# Shaping a minibinder for a DUF86 protein

The target is a DUF86 domain-containing protein from Hyphomicrobiaceae, possibly just one domain of it. Its site is mostly helical, mixing nonpolar side chains with basic and acidic ones.

Target sequence: MKAMKDVLIPLHDILSEIEFLHSIRDRSTFEQFKASSSDLRAAAYSVMVISEAVRRIPEDWLAEYPATPWHAIRSIGNKLRHEYQRVSEAILWGIIADSAVELEVTLRDMLGKRART

Starting minibinder, 87 residues: MSEEELEELEELIEEFEELLEELPPPFPDNNYEAAFEALVKEAEEAEDPEDILEDIEDLIELFAAKVERKKEEYRRRKRRRRRRRRR

Backbone model:
Amino acid sequence: MKAMKDVLIPLHDILSEIEFLHSIRDRSTFEQFKASSSDLRAAAYSVMVISEAVRRIPEDWLAEYPATPWHAIRSIGNKLRHEYQRVSEAILWGIIADSAVELEVTLRDMLGKRART
Amino acid sequence: MSEEELEELEELIEEFEELLEELPPPFPDNNYEAAFEALVKEAEEAEDPEDILEDIEDLIELFAAKVERKKEEYRRRKRRRRRRRRR
Repeated sequence: MKAMKDVLIPLHDILSEIEFLHSIRDRSTFEQFKASSSDLRAAAYSVMVISEAVRRIPEDWLAEYPATPWHAIRSIGNKLRHEYQRVSEAILWGIIADSAVELEVTLRDMLGKRART
Repeated sequence: MSEEELEELEELIEEFEELLEELPPPFPDNNYEAAFEALVKEAEEAEDPEDILEDIEDLIELFAAKVERKKEEYRRRKRRRRRRRRR
């Protein structure tokens, strides 16, 4: 049966994008990030991919993690899909520097639980 | 910015400041504070700040999640220190 593997794909997609965002955070200060058109665009793209992947996670799985800001993640991605400049550099940096780390913890816990069932 | 939008911005500022007060020591590098200050400035300068106010709401939601994590970490560290002192 391959259906269970398919439902886990979004979790892996998110974790892959988070690792990319870590690379941007590790090489930059906020001022350097703001000055880098390529890093700004890459970060926006990764956040948009993350947001879209969250939409493919079963709602009852998300509900197990009420402390995770799922609404903000979806809202930010929606703005980026329509026009990437609508999300400020400041909020993109906050995602890279802190939110992505916290989301990784959530997604690894979710993946561990669901891979066992 | 309309009077209604100014009131909304003031409420968001108060909400963010309350979250800052909840943040336990040590007071680490707070990228959310820098991001918040930048968004407030953008909102004050914008002709139509509606989208920026929504960005501030999203940032507050992200920061609230971090604050709750830090509070749990702080409580856990205090429990470990109390155990060591009893030795």

Initially, binder helix 2 meets target A90, W93 and D98, while helix 3 runs from target R86 past K79, I91 and A72 to P69 and E102. All structures and outcomes here are computed, not measured. Each mutant is compared with the parent sequence, meaning the best design so far.

## Along helix 3

What does A65V do in binder helix 3?

Prediction: It scores below the parent sequence and is dropped. Binder A65 rests against target P69, but with valine the complex cannot be placed reliably. A branched side chain may be too bulky here.

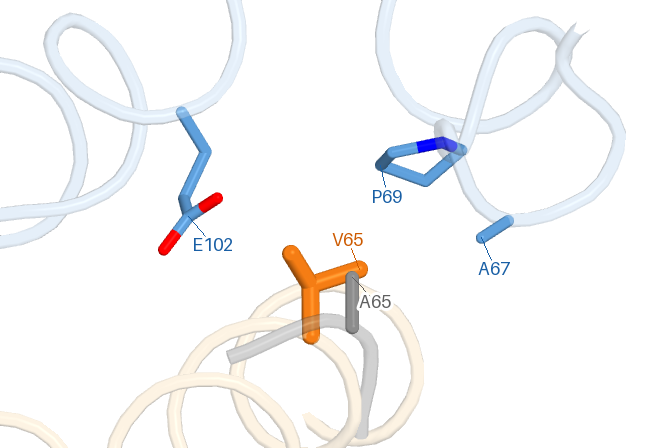
A65V near target A67, P69 and E102, with the old side chain gray, the new one orange and target residues blue. Only one of the repeated predictions is pictured each time, with dashes for its possible hydrogen bonds; the description keeps to bonds found in a majority of the models.

How does E61V fare, one turn earlier?

Prediction: It is predicted to be harmful, so E61 stays. This binder glutamate touches target P69 and A72 and hydrogen-bonds to the A72 backbone. Valine's short, nonpolar side chain cannot make that bond, which may explain why the mutant's placement is uncertain.

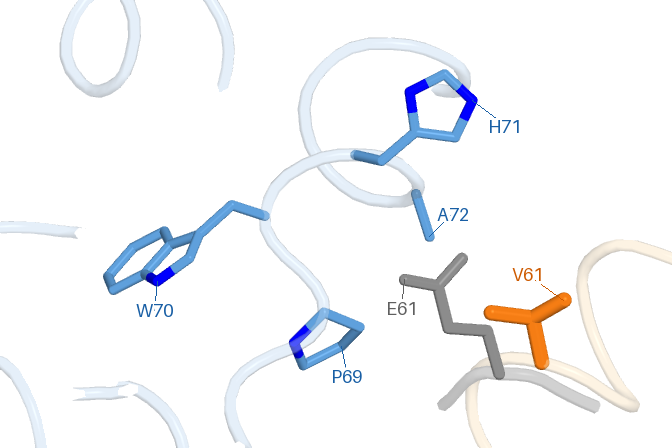
E61V beside target P69, H71 and A72.

What follows from D55Q in the same helix?

Prediction: The modelled interaction gets much stronger, and D55Q is kept. Binder D55 forms a salt bridge with target K79. The longer, neutral glutamine instead lies against target K79, V87 and I91 and hydrogen-bonds to the backbone of R86 and S88. Its reach and its amide, which both donates and accepts hydrogen bonds, probably suit this loop. Elsewhere, binder Y32, A38 and L39 gain contacts with target S99, F30 and A90, respectively.

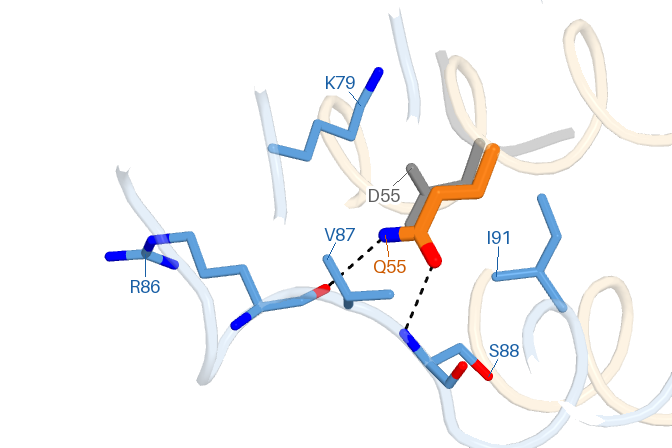
D55Q among target K79, R86, V87, S88 and I91.

What about D51S, near the start of helix 3?

Prediction: This mutant scores above the parent sequence and replaces it. Binder D51 forms a salt bridge with target R86 but also sits near the negatively charged target E83. Serine gives up the bridge and still touches R86, so relief from repulsion plausibly outweighs the lost attraction.

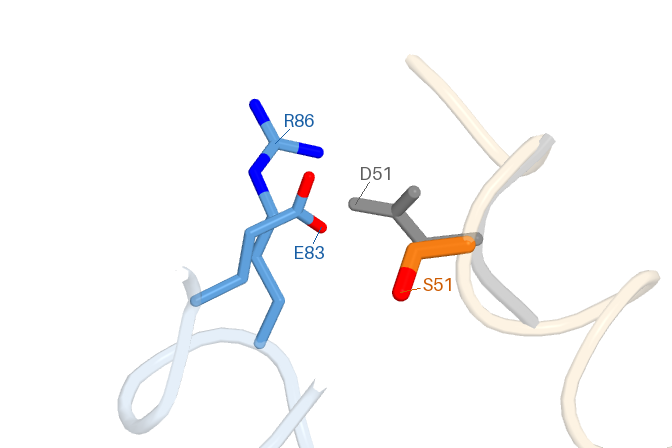
D51S beside target E83 and R86.

## The binder loop and the two contact helices

Does D29S, in the loop before helix 2, matter?

Prediction: It is predicted to be harmless, but brings no clear gain and is not kept. Neither residue contacts the target consistently. Binder K70 gains a salt bridge with target E102 while binder Y32 loses its hydrogen bond to the target S99 backbone, changes that may offset each other.

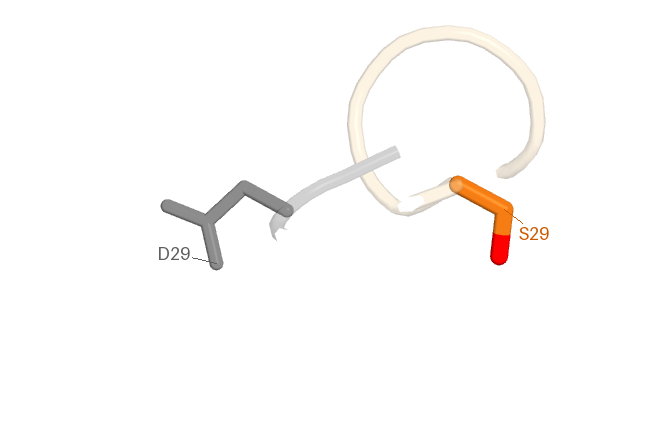
D29S, with the old binder laid onto the new pose and no target residue close enough to draw.

What happens with L59W, in helix 3?

Prediction: The mutant scores far below the parent sequence and is discarded. Binder L59 makes a nonpolar contact with target I91. Tryptophan leaves no dependable arrangement of the complex, suggesting that its large rings do not fit.

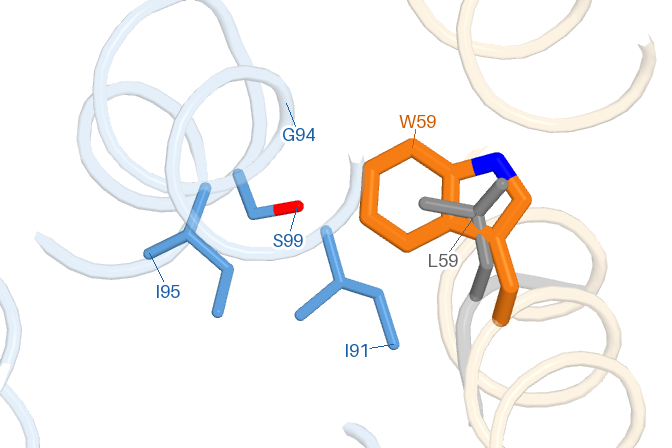
L59W near target I91, G94, I95 and S99.

How does A35G+E61T, spanning both helices, compare?

Prediction: The pair is predicted to be very harmful and is dropped. Binder A35 grazes target A90 and G94, while binder E61 hydrogen-bonds to target H71 and the A72 backbone. The mutant cannot be positioned with confidence. Glycine may loosen helix 2 and threonine may lack the reach for those bonds, but their effects cannot be separated.

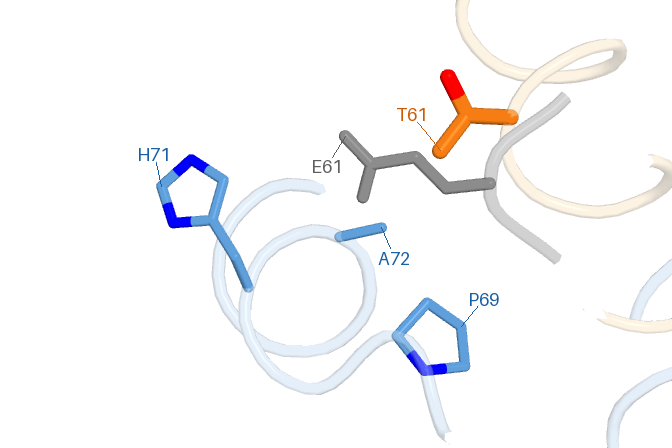
E61T beside target P69, H71 and A72.

What is the effect of Y32M in helix 2?

Prediction: It is predicted to be helpful and is carried forward. Binder Y32 contacts target D98 and S99, hydrogen-bonding to the latter, whereas methionine keeps only the D98 contact. A slimmer, flexible side chain may fit more easily, but the contacts alone do not explain the gain.

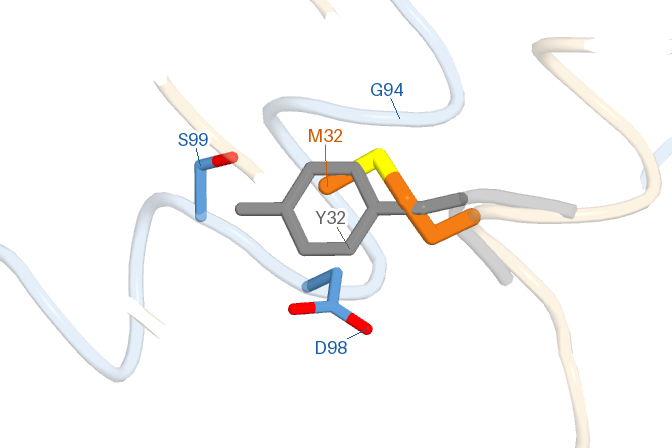
Y32M near target G94, D98 and S99.

What does K70R do, farther along helix 3?

Prediction: It scores about level with the parent sequence, which stands. The positive charge is preserved, and neither side chain holds a lasting contact with the target.

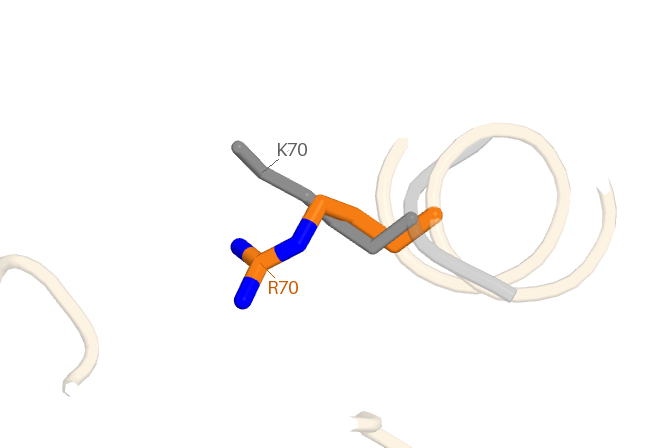
K70R, with no target residue close enough to draw.

## Around target K79, A90 and F30

How does the binder respond to A35G+E54A?

Prediction: The modelled interaction gets much weaker, and neither substitution is kept. In helix 3, binder E54 forms a salt bridge with target K79, which alanine only brushes. Binder G35 retains a faint contact with target A90 but not G94.

Despite new contacts at target D98 and P69, binder S51 loses target R86, binder L59 loses target I91, and binder E61 loses its bond to the target A72 backbone. The missing charge pair, a looser helix 2 or both could be responsible.

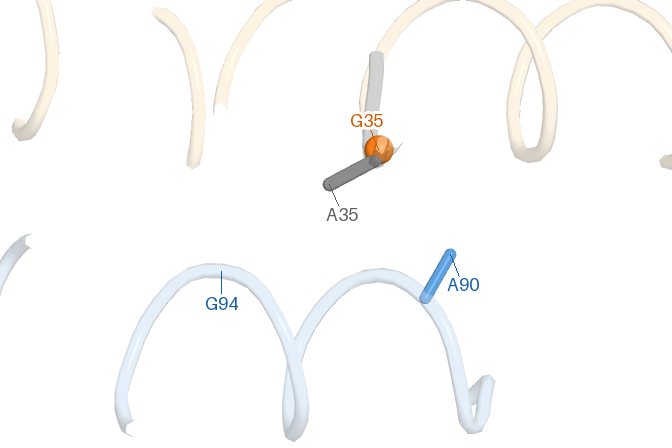
A35G beside target A90 and G94.

What comes of A34D+D58L, in helices 2 and 3?

Prediction: The pair scores above the parent sequence, and both are kept. Binder D58 touches target A72 and I76, hydrogen-bonds to S75 and forms a salt bridge with K79. Leucine trades those polar bonds for packing against the same residues. Binder position 34 loosens its contact with target F30, and binder E61 loses its bond to the target A72 backbone. Nonpolar packing by leucine is a plausible source of the gain, though neither substitution is tested alone.

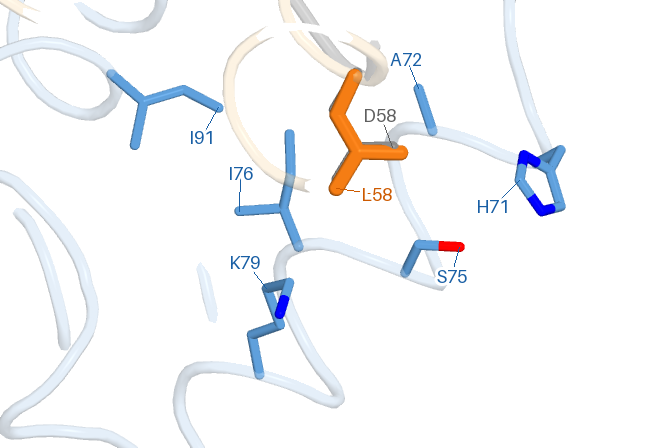
D58L among target A72, S75, I76 and K79.

## The far part of helix 3

Does E68A change anything?

Prediction: The modelled interaction is essentially unchanged, so E68 stays. Neither glutamate nor alanine steadily engages the target, which suggests that this charge contributes little.

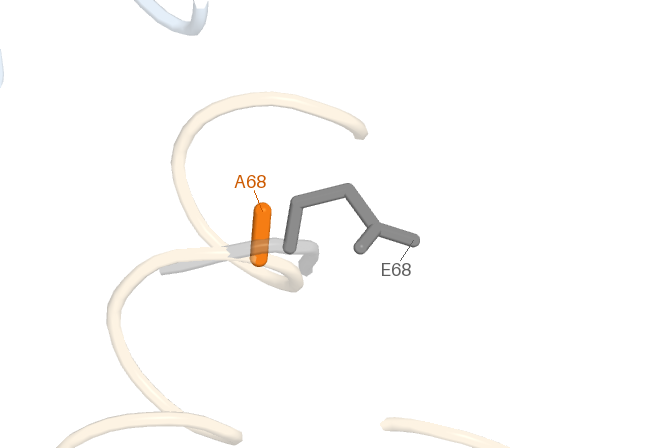
E68A, with no target residue near enough to show.

And K71R, one turn farther on?

Prediction: It scores much like the parent sequence and is not adopted. Both side chains are positive, and neither has a regular partner on the target.

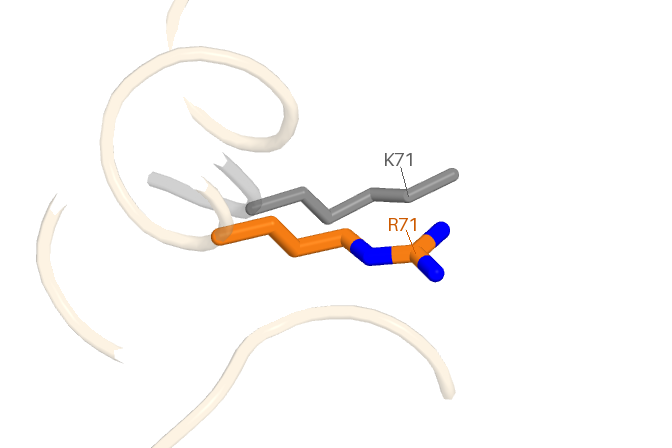
K71R, with no target residue within drawing range.

How does A65G fare?

Prediction: It is predicted to be harmless, with no clear benefit, so A65 remains. Alanine sits against target P69, while glycine only skims target A67 and P69. Together with A65V, this suggests that the position tolerates losing bulk better than gaining it.

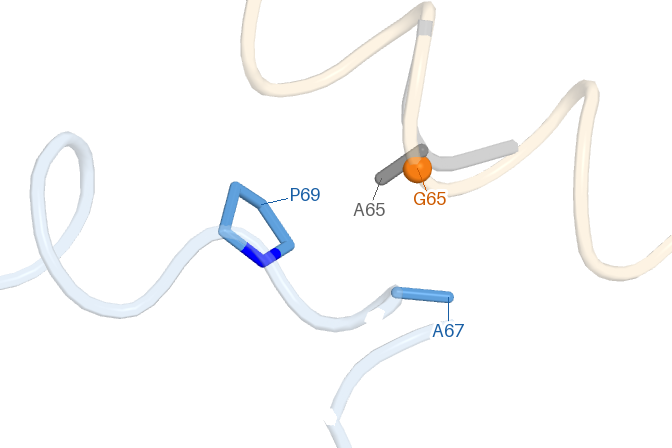
A65G beside target A67 and P69.

## Helix 2 opposite target F30 and G94

What does D34I do?

Prediction: The mutant scores about the same as the parent sequence and is set aside. Isoleucine makes fuller contact with target F30 than aspartate does, and binder N31 gains a hydrogen bond to target W93. The contacts do not explain the lack of benefit, but aspartate appears dispensable here.

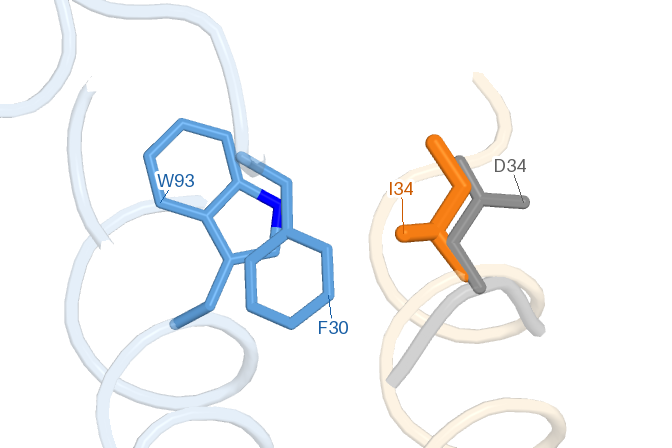
D34I near target F30 and W93.

What is the outcome of D34Y+A35K?

Prediction: It is predicted to be very harmful and is rejected. Binder D34 lightly touches target F30, as binder A35 does target A90 and G94. With both enlarged, no reliable complex emerges. Since position 34 accepts isoleucine, crowding by lysine at 35 is a reasonable guess, although tyrosine may contribute.

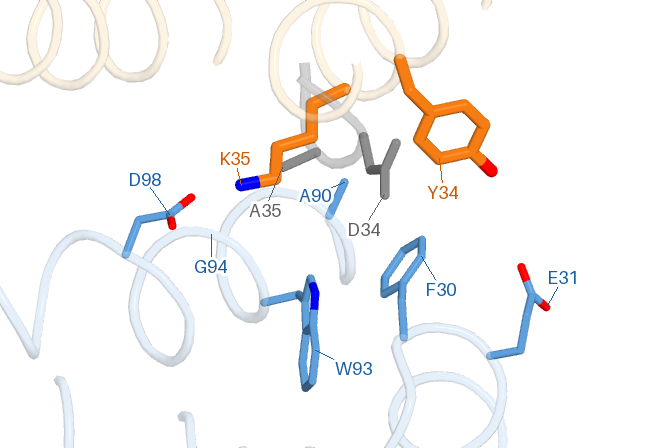
D34Y+A35K near target F30, A90, W93 and G94.

## What this target wants

The best design carries Y32M+A34D+D51S+D55Q+D58L. It scores far above the start, and its interface is predicted with confidence.

Final sequence: MSEEELEELEELIEEFEELLEELPPPFPDNNMEDAFEALVKEAEEAEDPESILEQIELLIELFAAKVERKKEEYRRRKRRRRRRRRR

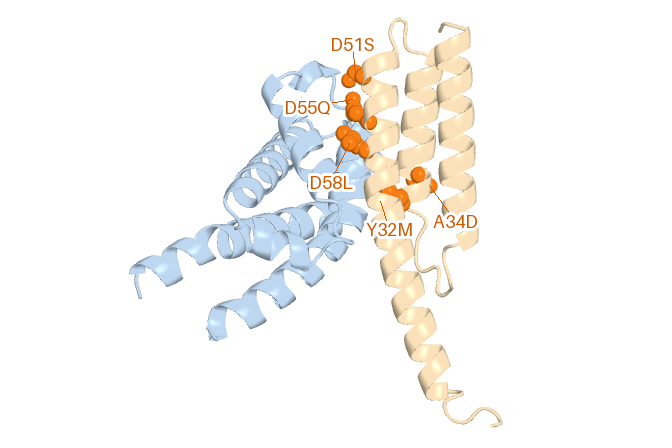
The final complex, with the target pale blue, the binder pale orange and side chains that differ from the start as orange spheres.

The predictions favor glutamine at binder position 55, bonding to the target backbone at R86 and S88. They also prefer neutral serine to aspartate at 51, near target E83, and methionine to tyrosine at 32, against target D98. Leucine at 58, covering target A72, S75, I76 and K79, is favored as part of a pair.

Around these, the modelled interface keeps polar partners: binder E54 with target K79, binder E61 with target H71, and binder K66 and R69 with target D98 and E102. Binder N31, A38 and L39 add packing against target W93, F30 and A90, respectively.

The substitutions tried alone at binder positions 29, 34, 68, 70 and 71 matter little. The predictions disfavor extra bulk at 59 and 65 and short, branched side chains at 61. They also favor keeping alanine at 35 and glutamate at 54, although that evidence comes only from paired substitutions.